# Reading a greasy patch with one useful charge

One arginine stands out on this target. In a site made largely of greasy residues, it offers a full positive charge that an acid on a binder can pair with. The target is a DUF6973 domain-containing protein from Pseudomonadota, and the binder is a small protein of 68 residues.

Target sequence: MDFVIKGLLTNLTPSEKIFLISHPSHVTTIRDNANTASREAHRRFARNGLYNGVGDAFRHCYWSAMLARDIGVENATRFTTAHEAYDANPAQERAMDLHNNSVGVAIGEAHPNANDSVLALFCIDALNEEKLMTSLPETGEAY

Starting binder: QRFFASMSPAERREFIRDLAREVREEQGDPNIPLELSGELAPPNDPEDQEAFEEIAERNLLRIEDLLQ

Computed backbone of the complex, before any changes:
């Protein structure tokens, strides 16, 4: 599933739209990084893993890492926060997504010259080291 | 699904005003950290509102063109 800013009326939060209006030179980078993150998450994780959090956690980390590398920490943090700022976003899911975004931003900041594949591997390391939040504590998940 | 470029000038300005209103409504929510710098938020100063709308319209047209 591609992140596409087509028609600007339908698929972005109000805060995302304002960010893009203020930073039109970043539009294609944000789109391309989102599409890259989505494709890599779908390639690496089973579909149910994307609903159970592991693939979604990786996707948030990886997207945020590429943004921090490409548009800087401040802009990456602003835009990924704007992405989570919608009325229907439950507070626990928002907190999980913001956490995973912050881990990704730190990775991108630390590796400003890494290509996409290398950033993906750092995000896989973060996932394997349990630095990402991968589920909500409502299902009785075993330790 | 409508493209922004296909809207009339009046429709574009209304879209931009509606967007600014939505962002302002979210700025007071303590669970959404939308303390946007003046760079990311619509201006609070009415004198700057018309200039913001003009820039926003131009930049939205540019964004739509870049993505096609």
């Amino acid at each position: 599933m591609d992140f596409v800013i087509k028609g600007l009326l339908t698929n972005l939060t109000p805060s995302e739209k304002i960010f893009l209006i203020s930073h039109p030179s970043h539009v294609t980078t944000i789109r391309d990084n989102a599409n890259t993150a989505s494709r890599e998450a779908h390639r690496r994780f089973a579909r149910n893993g994307l609903y159970n959090g592991v693939g979604d956690a990786f996707r948030h980390c990886y997207w945020s890492a590429m943004l921090a590398r490409d548009i800087g920490v401040e802009n990456a943090t602003r835009f990924t926060t704007a992405h989570e700022a919608y009325d229907a976003n439950p507070a626990q899911e928002r907190a999980m997504d913001l956490h995973n975004n912050s881990v990704g931003v730190a990775i991108g900041e630390a590796h400003p010259n890494a290509n996409d594949s290398v950033l993906a591997l750092f995000c896989i390391d973060a996932l394997n080291e349990e630095k990402l939040m991968t589920s909500l504590p409502e299902t009785g998940e075993a330790y | 699904q409508r493209f922004f470029a296909s809207m009339s000038p009046a429709e574009r300005r209304e879209f931009i005003r509606d967007l600014a209103r939505e962002v302002r409504e979210e700025q007071g929510d303590p669970n959404i950290p939308l303390e946007l710098s003046g760079e990311l938020a619509p201006p609070n100063d009415p004198e700057d509102q018309e200039a913001f709308e003009e820039i926003a319209e131009r930049n939205l047209l540019r964004i739509e063109d870049l993505l096609q």

The arginine is the target's Arg78. Around it lie helix residues such as Leu8, Pro14, Ile18, Ile21, Pro24 and Val27, with Tyr86 and Asp87 on a nearby loop. The starting binder covers the greasy part with its two helices, while its Glu39, on a strand, pairs with Arg78.

All structures and outcomes here are computed predictions, and no experiment has tested them. Each design changes the parent, the best design so far, and replaces it only if predicted to be better. Try answering each question before reading on.

## Alanine 41 to leucine, leucine 67 to aspartate

Would the variant with alanine 41 to leucine and leucine 67 to aspartate be preferred over the parent for engaging the target?

Result: No, the parent is predicted to bind far better, and it stays. In the parent, Leu67 on the binder's second helix rests against the target's Val27 and Arg31, while strand residue Ala41 has no steady contact. The variant gets no reliable placement, so there are no new contacts to read. A likely factor is the charge that aspartate brings to a greasy spot, though the edits came together.

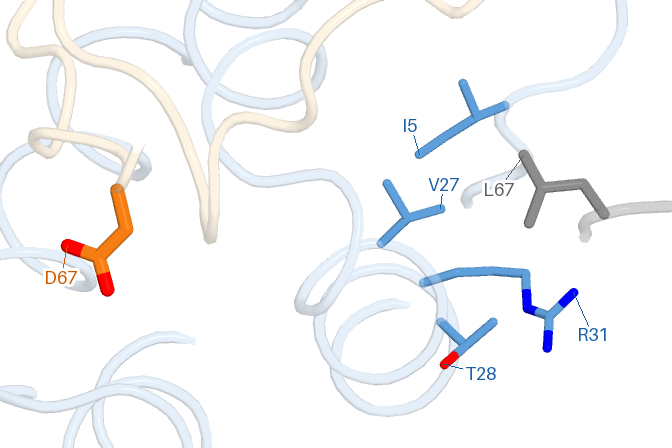
Leucine 67 to aspartate laid onto the parent's pose, with the old side chain gray, the new one orange, and the target's Ile5, Val27, Thr28 and Arg31 blue. The close-ups each come from a single predicted structure, whose polar contacts are dashed; only those that persist from model to model count as bonds in the text.

## Phenylalanine 15 to leucine, glutamate 64 to glutamine

Claim: the variant with phenylalanine 15 to leucine and glutamate 64 to glutamine is predicted to bind the target about as well as the parent. True or false?

Result: False; the variant is predicted to bind far worse, so the parent stays. Phe15, on the first helix, packs against the target's Leu9. Glu64, on the second, has no steady contact. With the edits in, the model cannot settle where the binder goes. Leucine is greasy too, but smaller and without the aromatic ring, which may matter here.

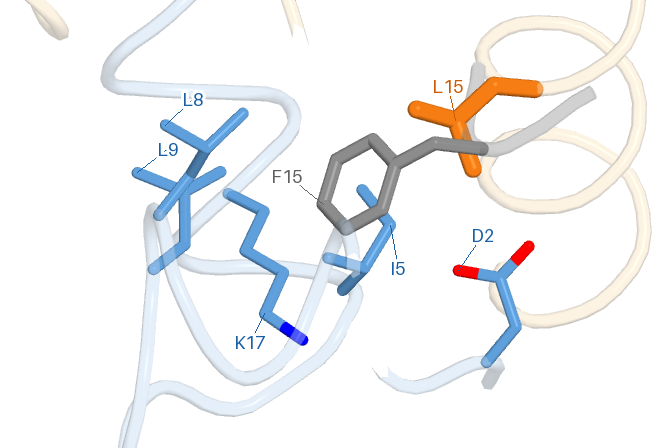
Phenylalanine 15 to leucine, shown with the target's Asp2, Ile5, Leu8, Leu9 and Lys17.

## Leucine 19 to tyrosine, alanine 56 to tyrosine

True or false: leucine 19 to tyrosine with alanine 56 to tyrosine strengthens predicted binding to the target.

Result: False; predicted binding gets much weaker, and the parent is kept. Leu19 on helix 1 nestles among the target's Pro14, Lys17 and Ile18, and Ala56 on helix 2 touches Ile21. Neither tyrosine can be assigned a dependable contact. Both are much bulkier than what they replace, so crowding is a reasonable suspicion, but the pair cannot be separated.

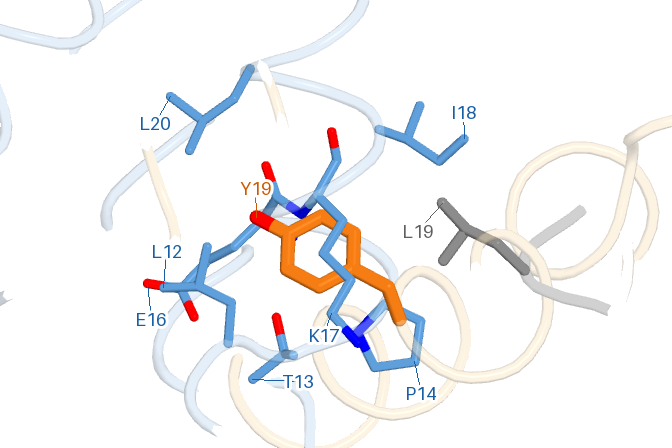
Leucine 19 to tyrosine laid onto the parent's pose, beside the target's Leu12, Thr13, Pro14, Glu16, Lys17, Ile18 and Leu20.

## Glutamine 1 to alanine, leucine 66 to methionine

How's predicted binding affected by glutamine 1 to alanine together with leucine 66 to methionine?

Result: It isn't, really; the two designs are predicted to be about equal, and the parent stays. Gln1, at the binder's loose start, has no steady contact, and Ala1 only grazes the target's Val4. On helix 2, Leu66 lightly meets Pro24 and Arg31, while Met66 lightly meets Pro24 and Thr28. One greasy side chain replaces another at the edge, which probably explains the small effect.

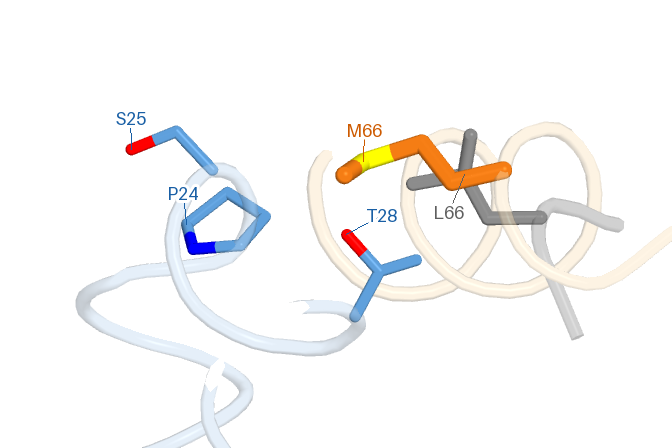
Leucine 66 to methionine, with the target's Pro24, Ser25 and Thr28.

## Valine 23 to glutamate, serine 37 to glycine

Tag the variant with valine 23 to glutamate and serine 37 to glycine with one of these predictions: better, worse, tie.

Result: Better, by prediction, and this design becomes the new parent. Val23, on helix 1, packs on the target's Pro14 and Ile18. Glu23 keeps both and adds Ser15, with hydrogen bonds to that serine's side chain and backbone. Loop residue 37 shifts from a faint touch on Arg78 to one on Ser22. The new polar contacts plausibly help, but the glycine may share the credit.

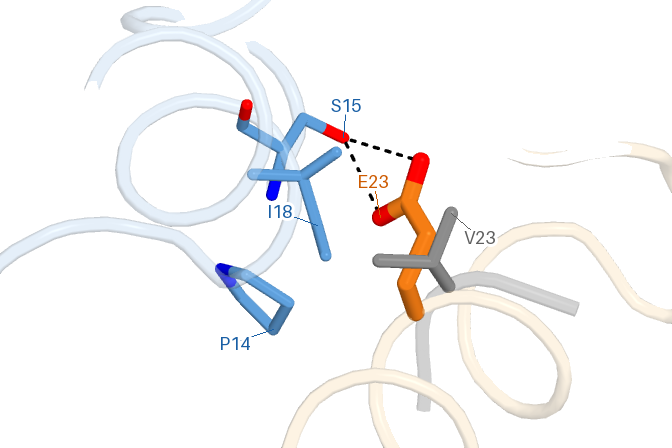
Valine 23 to glutamate, with the target's Pro14, Ser15 and Ile18.

## Glycine 37 to serine, isoleucine 63 to serine

Would the variant with glycine 37 to serine and isoleucine 63 to serine be preferred over the parent for engaging the target?

Result: No, the parent is predicted to bind far better and is retained. Ile63, on helix 2, sits against the target's Ile21, Pro24 and Val27. Gly37 makes only slight contact with Ser22. The variant has no trustworthy pose. Serine is small and polar, so it probably fills this greasy spot poorly; the return of Ser37 may also contribute.

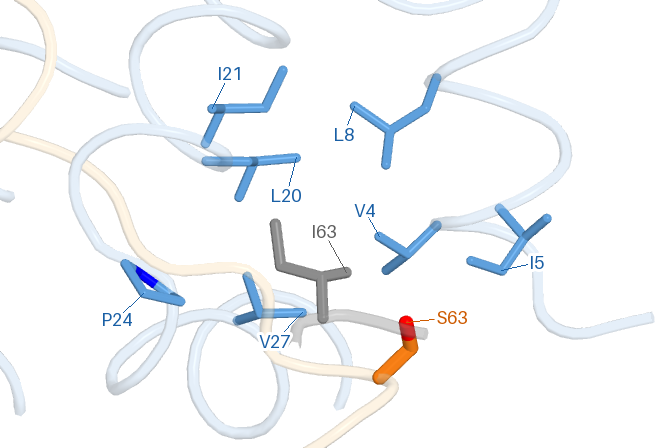
Isoleucine 63 to serine laid onto the parent's pose, near the target's Val4, Ile5, Leu8, Leu20, Ile21, Pro24 and Val27.

## Leucine 19 to phenylalanine, asparagine 59 to glutamine

Claim: the variant with leucine 19 to phenylalanine and asparagine 59 to glutamine is predicted to bind the target about as well as the parent. True or false?

Result: False; the variant is predicted to be far worse, and the parent holds. Leu19 touches the target's Pro14, Lys17 and Ile18. Asn59, on helix 2, packs on Ile21 and Pro24, and its side chain hydrogen-bonds to the backbone of Ile21. No contact of either replacement can be relied on. Both new side chains are larger, which may disturb a close fit.

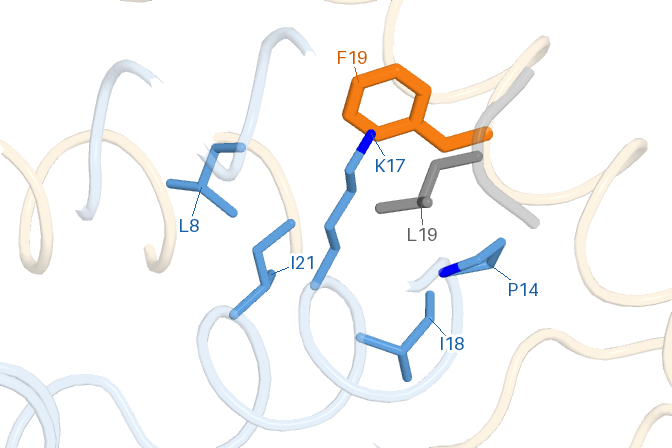
Leucine 19 to phenylalanine laid onto the parent's pose, with the target's Leu8, Pro14, Lys17, Ile18 and Ile21.

## Glutamate 23 to leucine, glutamate 35 to serine

True or false: glutamate 23 to leucine with glutamate 35 to serine strengthens predicted binding to the target.

Result: False; predicted binding gets weaker, though not drastically, and the parent stays. Leu23 still meets the target's Pro14 and Ile18 but loses Ser15 and both hydrogen bonds. On the first strand, Glu35's backbone hydrogen bond to Ser22 disappears. The binder's Glu39 now pairs with Arg78, yet Phe4 lets go of Ile5, Leu8 and Leu9. Losing polar partners at Ser15 likely costs something.

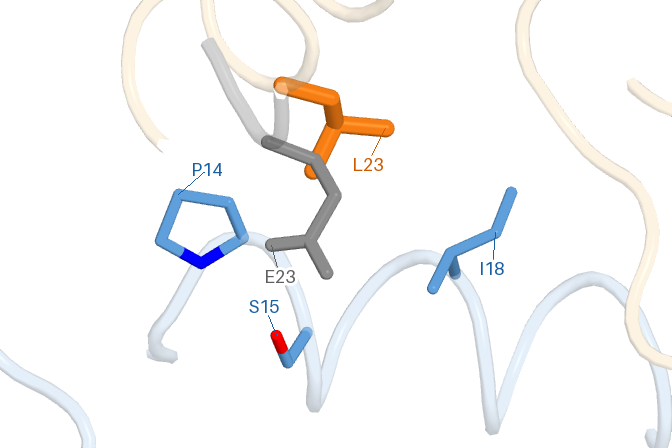
Glutamate 23 to leucine, with the target's Pro14, Ser15 and Ile18.

## Glutamate 35 to histidine, glutamate 64 to arginine

How's predicted binding affected by glutamate 35 to histidine together with glutamate 64 to arginine?

Result: Negatively, and by a large margin in the prediction; the parent remains. Glu35's backbone hydrogen-bonds to the target's Ser22, and Glu64, on helix 2, packs on Ile5. The variant's position is too uncertain to show what replaces them. Both edits remove a negative charge, a possible drawback near positively charged Arg78, but their effects are not separated.

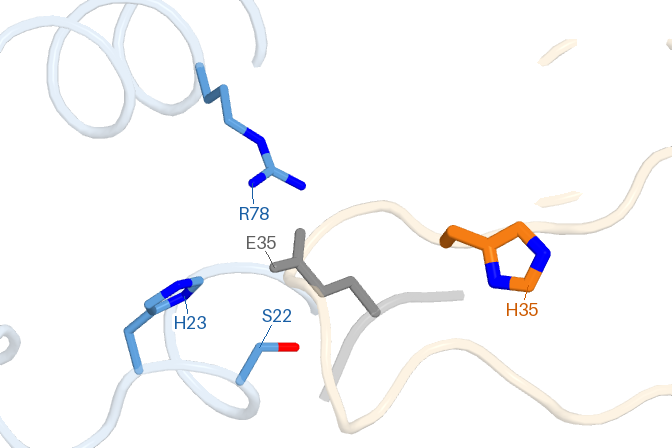
Glutamate 35 to histidine laid onto the parent's pose, with the target's Ser22, His23 and Arg78.

## Leucine 19 to tyrosine, leucine 60 to valine

Tag the variant with leucine 19 to tyrosine and leucine 60 to valine with one of these predictions: better, worse, tie.

Result: Worse, and far worse by prediction, so the parent is unchanged. Leu19 packs on the target's Pro14, Lys17 and Ile18, while Leu60 on helix 2 packs on Ile21. After the edits the binder has no settled position. Tyrosine is larger and more polar than leucine, and valine is smaller, so either could spoil the fit.

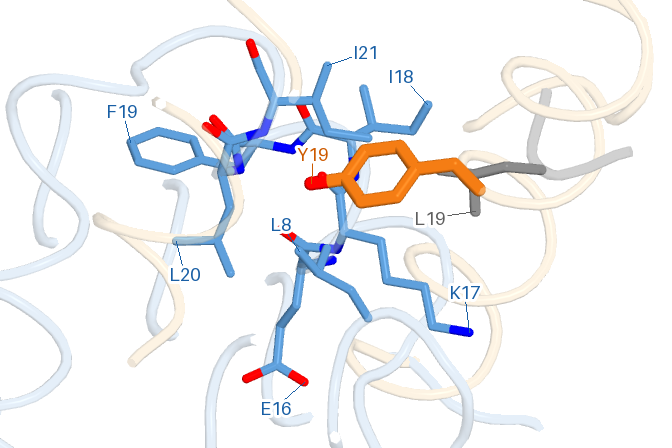
Leucine 19 to tyrosine laid onto the parent's pose, near the target's Leu8, Glu16, Lys17, Ile18, Phe19, Leu20 and Ile21.

## Phenylalanine 15 to tyrosine, glutamate 64 to lysine

Would the variant with phenylalanine 15 to tyrosine and glutamate 64 to lysine be preferred over the parent for engaging the target?

Result: No, the parent is predicted to bind far better, and it carries on. Phe15 now has only light contact with the target's Leu8 and Leu9, and Glu64 packs on Ile5. Neither new side chain has a dependable contact. Tyrosine keeps the ring but adds a polar group in greasy surroundings, and lysine reverses a charge; which matters more is unclear.

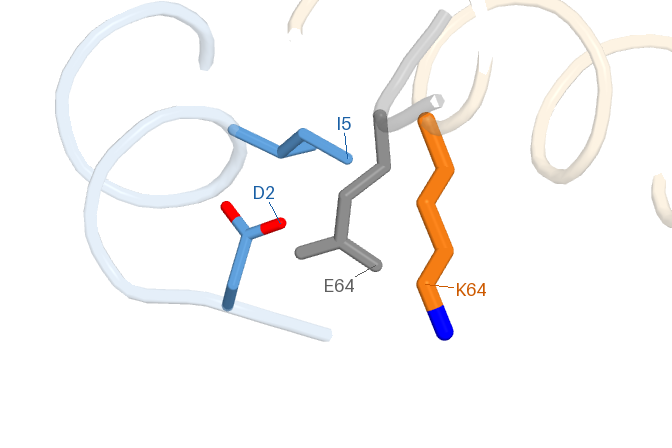
Glutamate 64 to lysine, with the target's Asp2 and Ile5.

## Isoleucine 32 to alanine, alanine 41 to tyrosine

Claim: the variant with isoleucine 32 to alanine and alanine 41 to tyrosine is predicted to bind the target about as well as the parent. True or false?

Result: False; the variant is predicted to bind better and becomes the new parent. Yet neither position, one in a loop and one on the second strand, steadily touches the target before or after. Elsewhere, contacts are even lost: Phe4 with the target's Leu8, and Leu67 with Asp2 and Ile5. The contacts do not explain this gain.

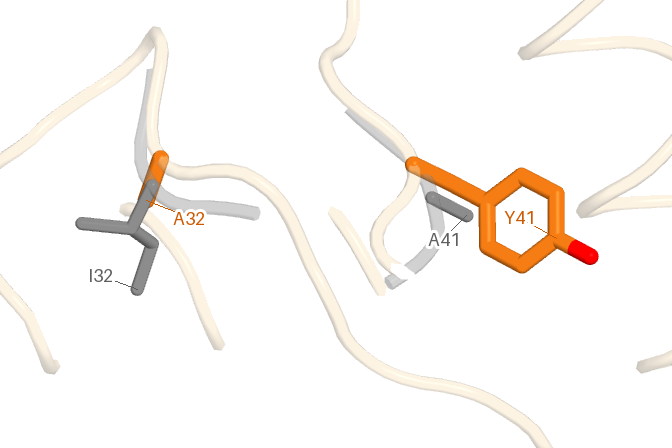
Isoleucine 32 to alanine and alanine 41 to tyrosine, with no target residue close enough to be drawn.

## Glutamate 35 to isoleucine, asparagine 59 to glycine

True or false: glutamate 35 to isoleucine with asparagine 59 to glycine strengthens predicted binding to the target.

Result: False; predicted binding gets much weaker, and the parent stays. Glu35 now forms a salt bridge with the target's Arg78, and Asn59 still hydrogen-bonds to the backbone of Ile21 while packing on Ile21 and Pro24. The variant cannot be placed with any certainty. Isoleucine has no charge for Arg78 and glycine has no side chain to offer, so both edits remove useful chemistry.

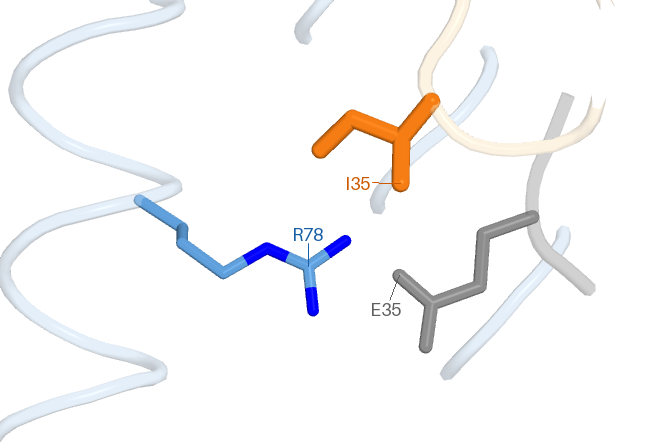
Glutamate 35 to isoleucine laid onto the parent's pose, with the target's Arg78.

## Glutamate 35 to aspartate, asparagine 59 to phenylalanine

How's predicted binding affected by glutamate 35 to aspartate together with asparagine 59 to phenylalanine?

Result: Negatively, with a large predicted loss; the parent is kept. The same two sites are at stake: Glu35's salt bridge with the target's Arg78, and Asn59's contacts with Ile21 and Pro24. No firm pose emerges for the variant. Aspartate keeps the charge but is shorter, while phenylalanine is bulky and cannot replace asparagine's side-chain hydrogen bond, a likely handicap.

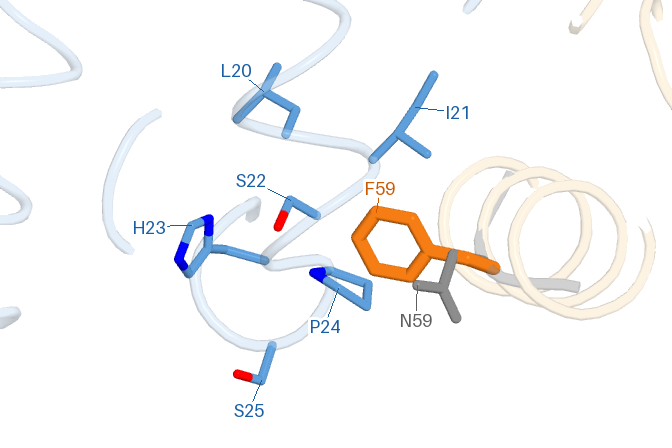
Asparagine 59 to phenylalanine laid onto the parent's pose, near the target's Leu20, Ile21, Ser22, His23, Pro24 and Ser25.

## Leucine 36 to phenylalanine, leucine 67 to arginine

Tag the variant with leucine 36 to phenylalanine and leucine 67 to arginine with one of these predictions: better, worse, tie.

Result: Worse, by a wide predicted margin, and the parent stays. On the first strand, Phe36 keeps Leu36's contacts with the target's Ile21 and Ser22. On helix 2, Leu67 packs on Phe3, Val27 and Arg31, but Arg67 holds none of them steadily. Putting a charge in place of a greasy side chain is the likelier problem, though phenylalanine is not cleared.

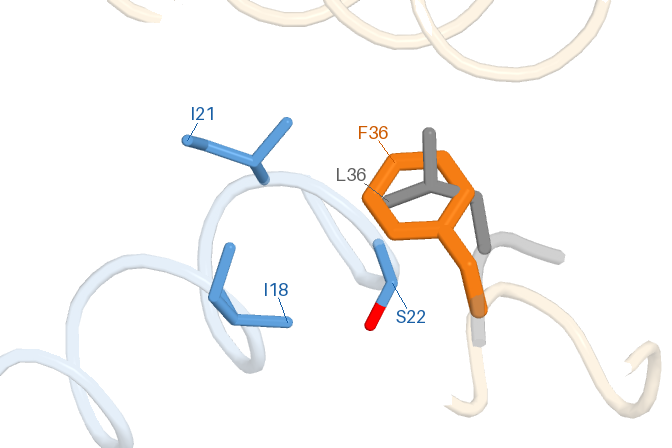
Leucine 36 to phenylalanine, with the target's Ile18, Ile21 and Ser22.

## Glutamate 23 to leucine, asparagine 59 to methionine

Would the variant with glutamate 23 to leucine and asparagine 59 to methionine be preferred over the parent for engaging the target?

Result: No, the parent is predicted to bind far better and stays in place. Leu23 keeps the target's Pro14 and Ile18 but gives up Ser15 and its hydrogen bonds. Met59 keeps Ile21 but loses Pro24 and the hydrogen bond to Ile21's backbone. The binder's Glu26 picks up Pro14 and Ser15, evidently not enough. Greasy replacements cannot supply the lost side-chain hydrogen bonds, a probable cost.

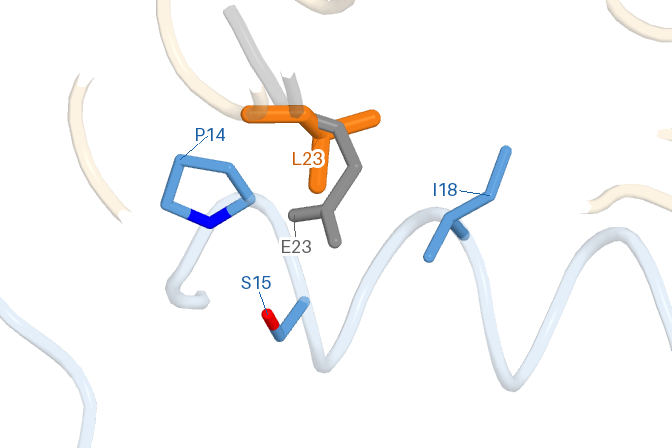
Glutamate 23 to leucine, with the target's Pro14, Ser15 and Ile18.

## Glutamate 26 to alanine, alanine 56 to tyrosine

Claim: the variant with glutamate 26 to alanine and alanine 56 to tyrosine is predicted to bind the target about as well as the parent. True or false?

Result: False; the variant is predicted to bind far worse, and the parent is retained. Glu26, on helix 1, packs on the target's Ala85 and Tyr86 despite sitting near the like charge of Asp87. Ala26 relieves that repulsion but keeps only a faint touch on Asp87. Tyr56 gains firmer contact with Ile21. Alanine's short side chain may give up too much, but tyrosine's bulk could also hurt.

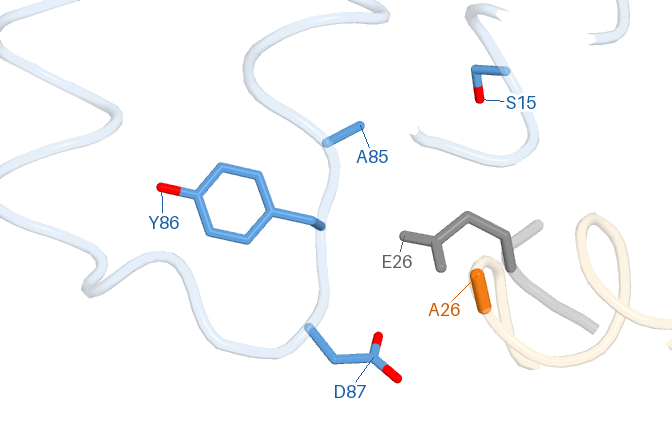
Glutamate 26 to alanine, with the target's Ser15, Ala85, Tyr86 and Asp87.

## Serine 6 to asparagine, leucine 66 to isoleucine

True or false: serine 6 to asparagine with leucine 66 to isoleucine strengthens predicted binding to the target.

Result: True, predicted binding improves, and this design becomes the new parent. Residue 6, in a loop, has no steady contact either way. On helix 2, Ile66 packs properly on the target's Pro24, where Leu66 only skimmed Pro24 and Thr28. Phe4 regains Leu8, and Leu67 regains Asp2 and Ile5. Better greasy contact is a plausible reason, but asparagine's part is unknown.

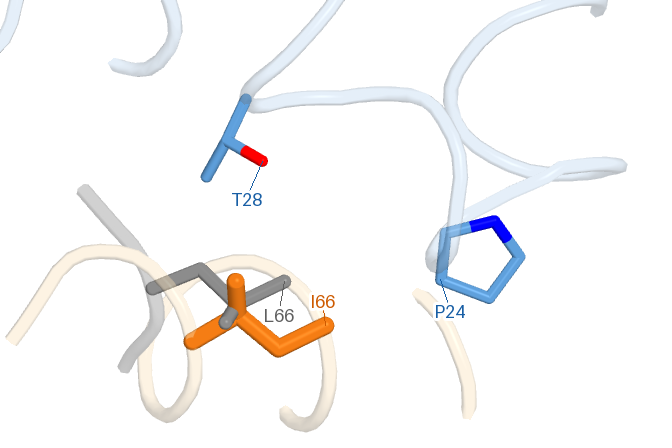
Leucine 66 to isoleucine, with the target's Pro24 and Thr28.

## Glutamate 26 to aspartate, glutamate 64 to alanine

How's predicted binding affected by glutamate 26 to aspartate together with glutamate 64 to alanine?

Result: Negatively, by a plain margin in the prediction, so the parent stands. Glu26 packs on the target's Tyr86, and its side chain hydrogen-bonds to the backbone of Asp87. Asp26 loses both and keeps only the like charge near Asp87. Ala64 also loses Glu64's packing on Ile5. Both new side chains are shorter, which probably explains the missing contacts.

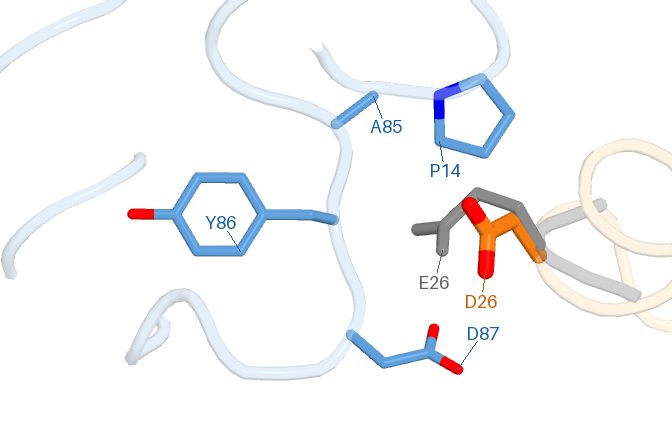
Glutamate 26 to aspartate, with the target's Pro14, Ala85, Tyr86 and Asp87.

## The design that comes out on top

The overall best is the parent left standing, the design that brought in asparagine 6 and isoleucine 66. It also carries glutamate 23, glycine 37, alanine 32 and tyrosine 41, and is predicted to bind far better than the starting design.

Final binder: QRFFANMSPAERREFIRDLAREEREEQGDPNAPLELGGELYPPNDPEDQEAFEEIAERNLLRIEDILQ

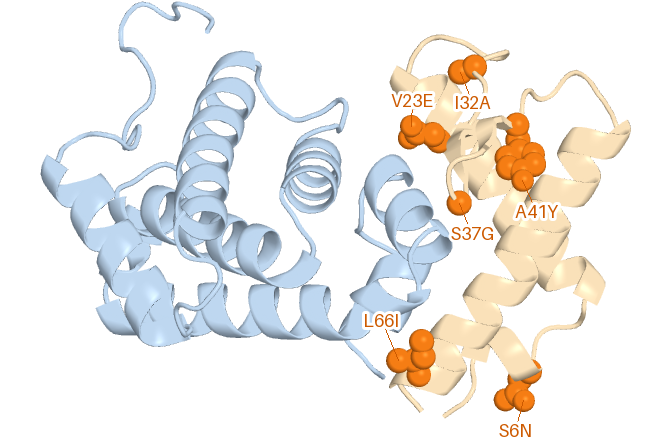
The whole final complex, with the target pale blue, the binder pale orange, and the side chains that differ from the start as orange spheres.

## What this target wants from a binder

The predictions favor a greasy core with a few well-placed polar groups. On the binder's first helix, leucine at 19 suits the target's Pro14, Lys17 and Ile18; tyrosine and phenylalanine there always came with large losses. Phenylalanine at 15 also looks worth keeping. On the second helix, Leu60, Ile63, Ile66 and Leu67 cover the target's greasy residues, and designs that put a charge at 67 or serine at 63 fared far worse.

The polar positions are just as particular. Glutamate at 23 reaches the target's Ser15, and both designs that reverted it to a greasy residue lost ground. Asparagine at 59 serves the backbone of Ile21, and none of four replacements held up. Glutamate at 35 pairs with Arg78, and even aspartate came with a large loss. Glutamate at 26 seems to earn its place through Tyr86 and the backbone of Asp87, despite the nearby like charge. Glutamate at 64 is best left alone too.

What to avoid, then, is extra bulk at 19, 56 or 59, charge at 67, and shortened side chains at 26. Hold these lessons loosely: every design changed two residues at once, so no single edit is proven responsible. The gain with alanine 32 and tyrosine 41 is a reminder that contacts alone do not explain everything.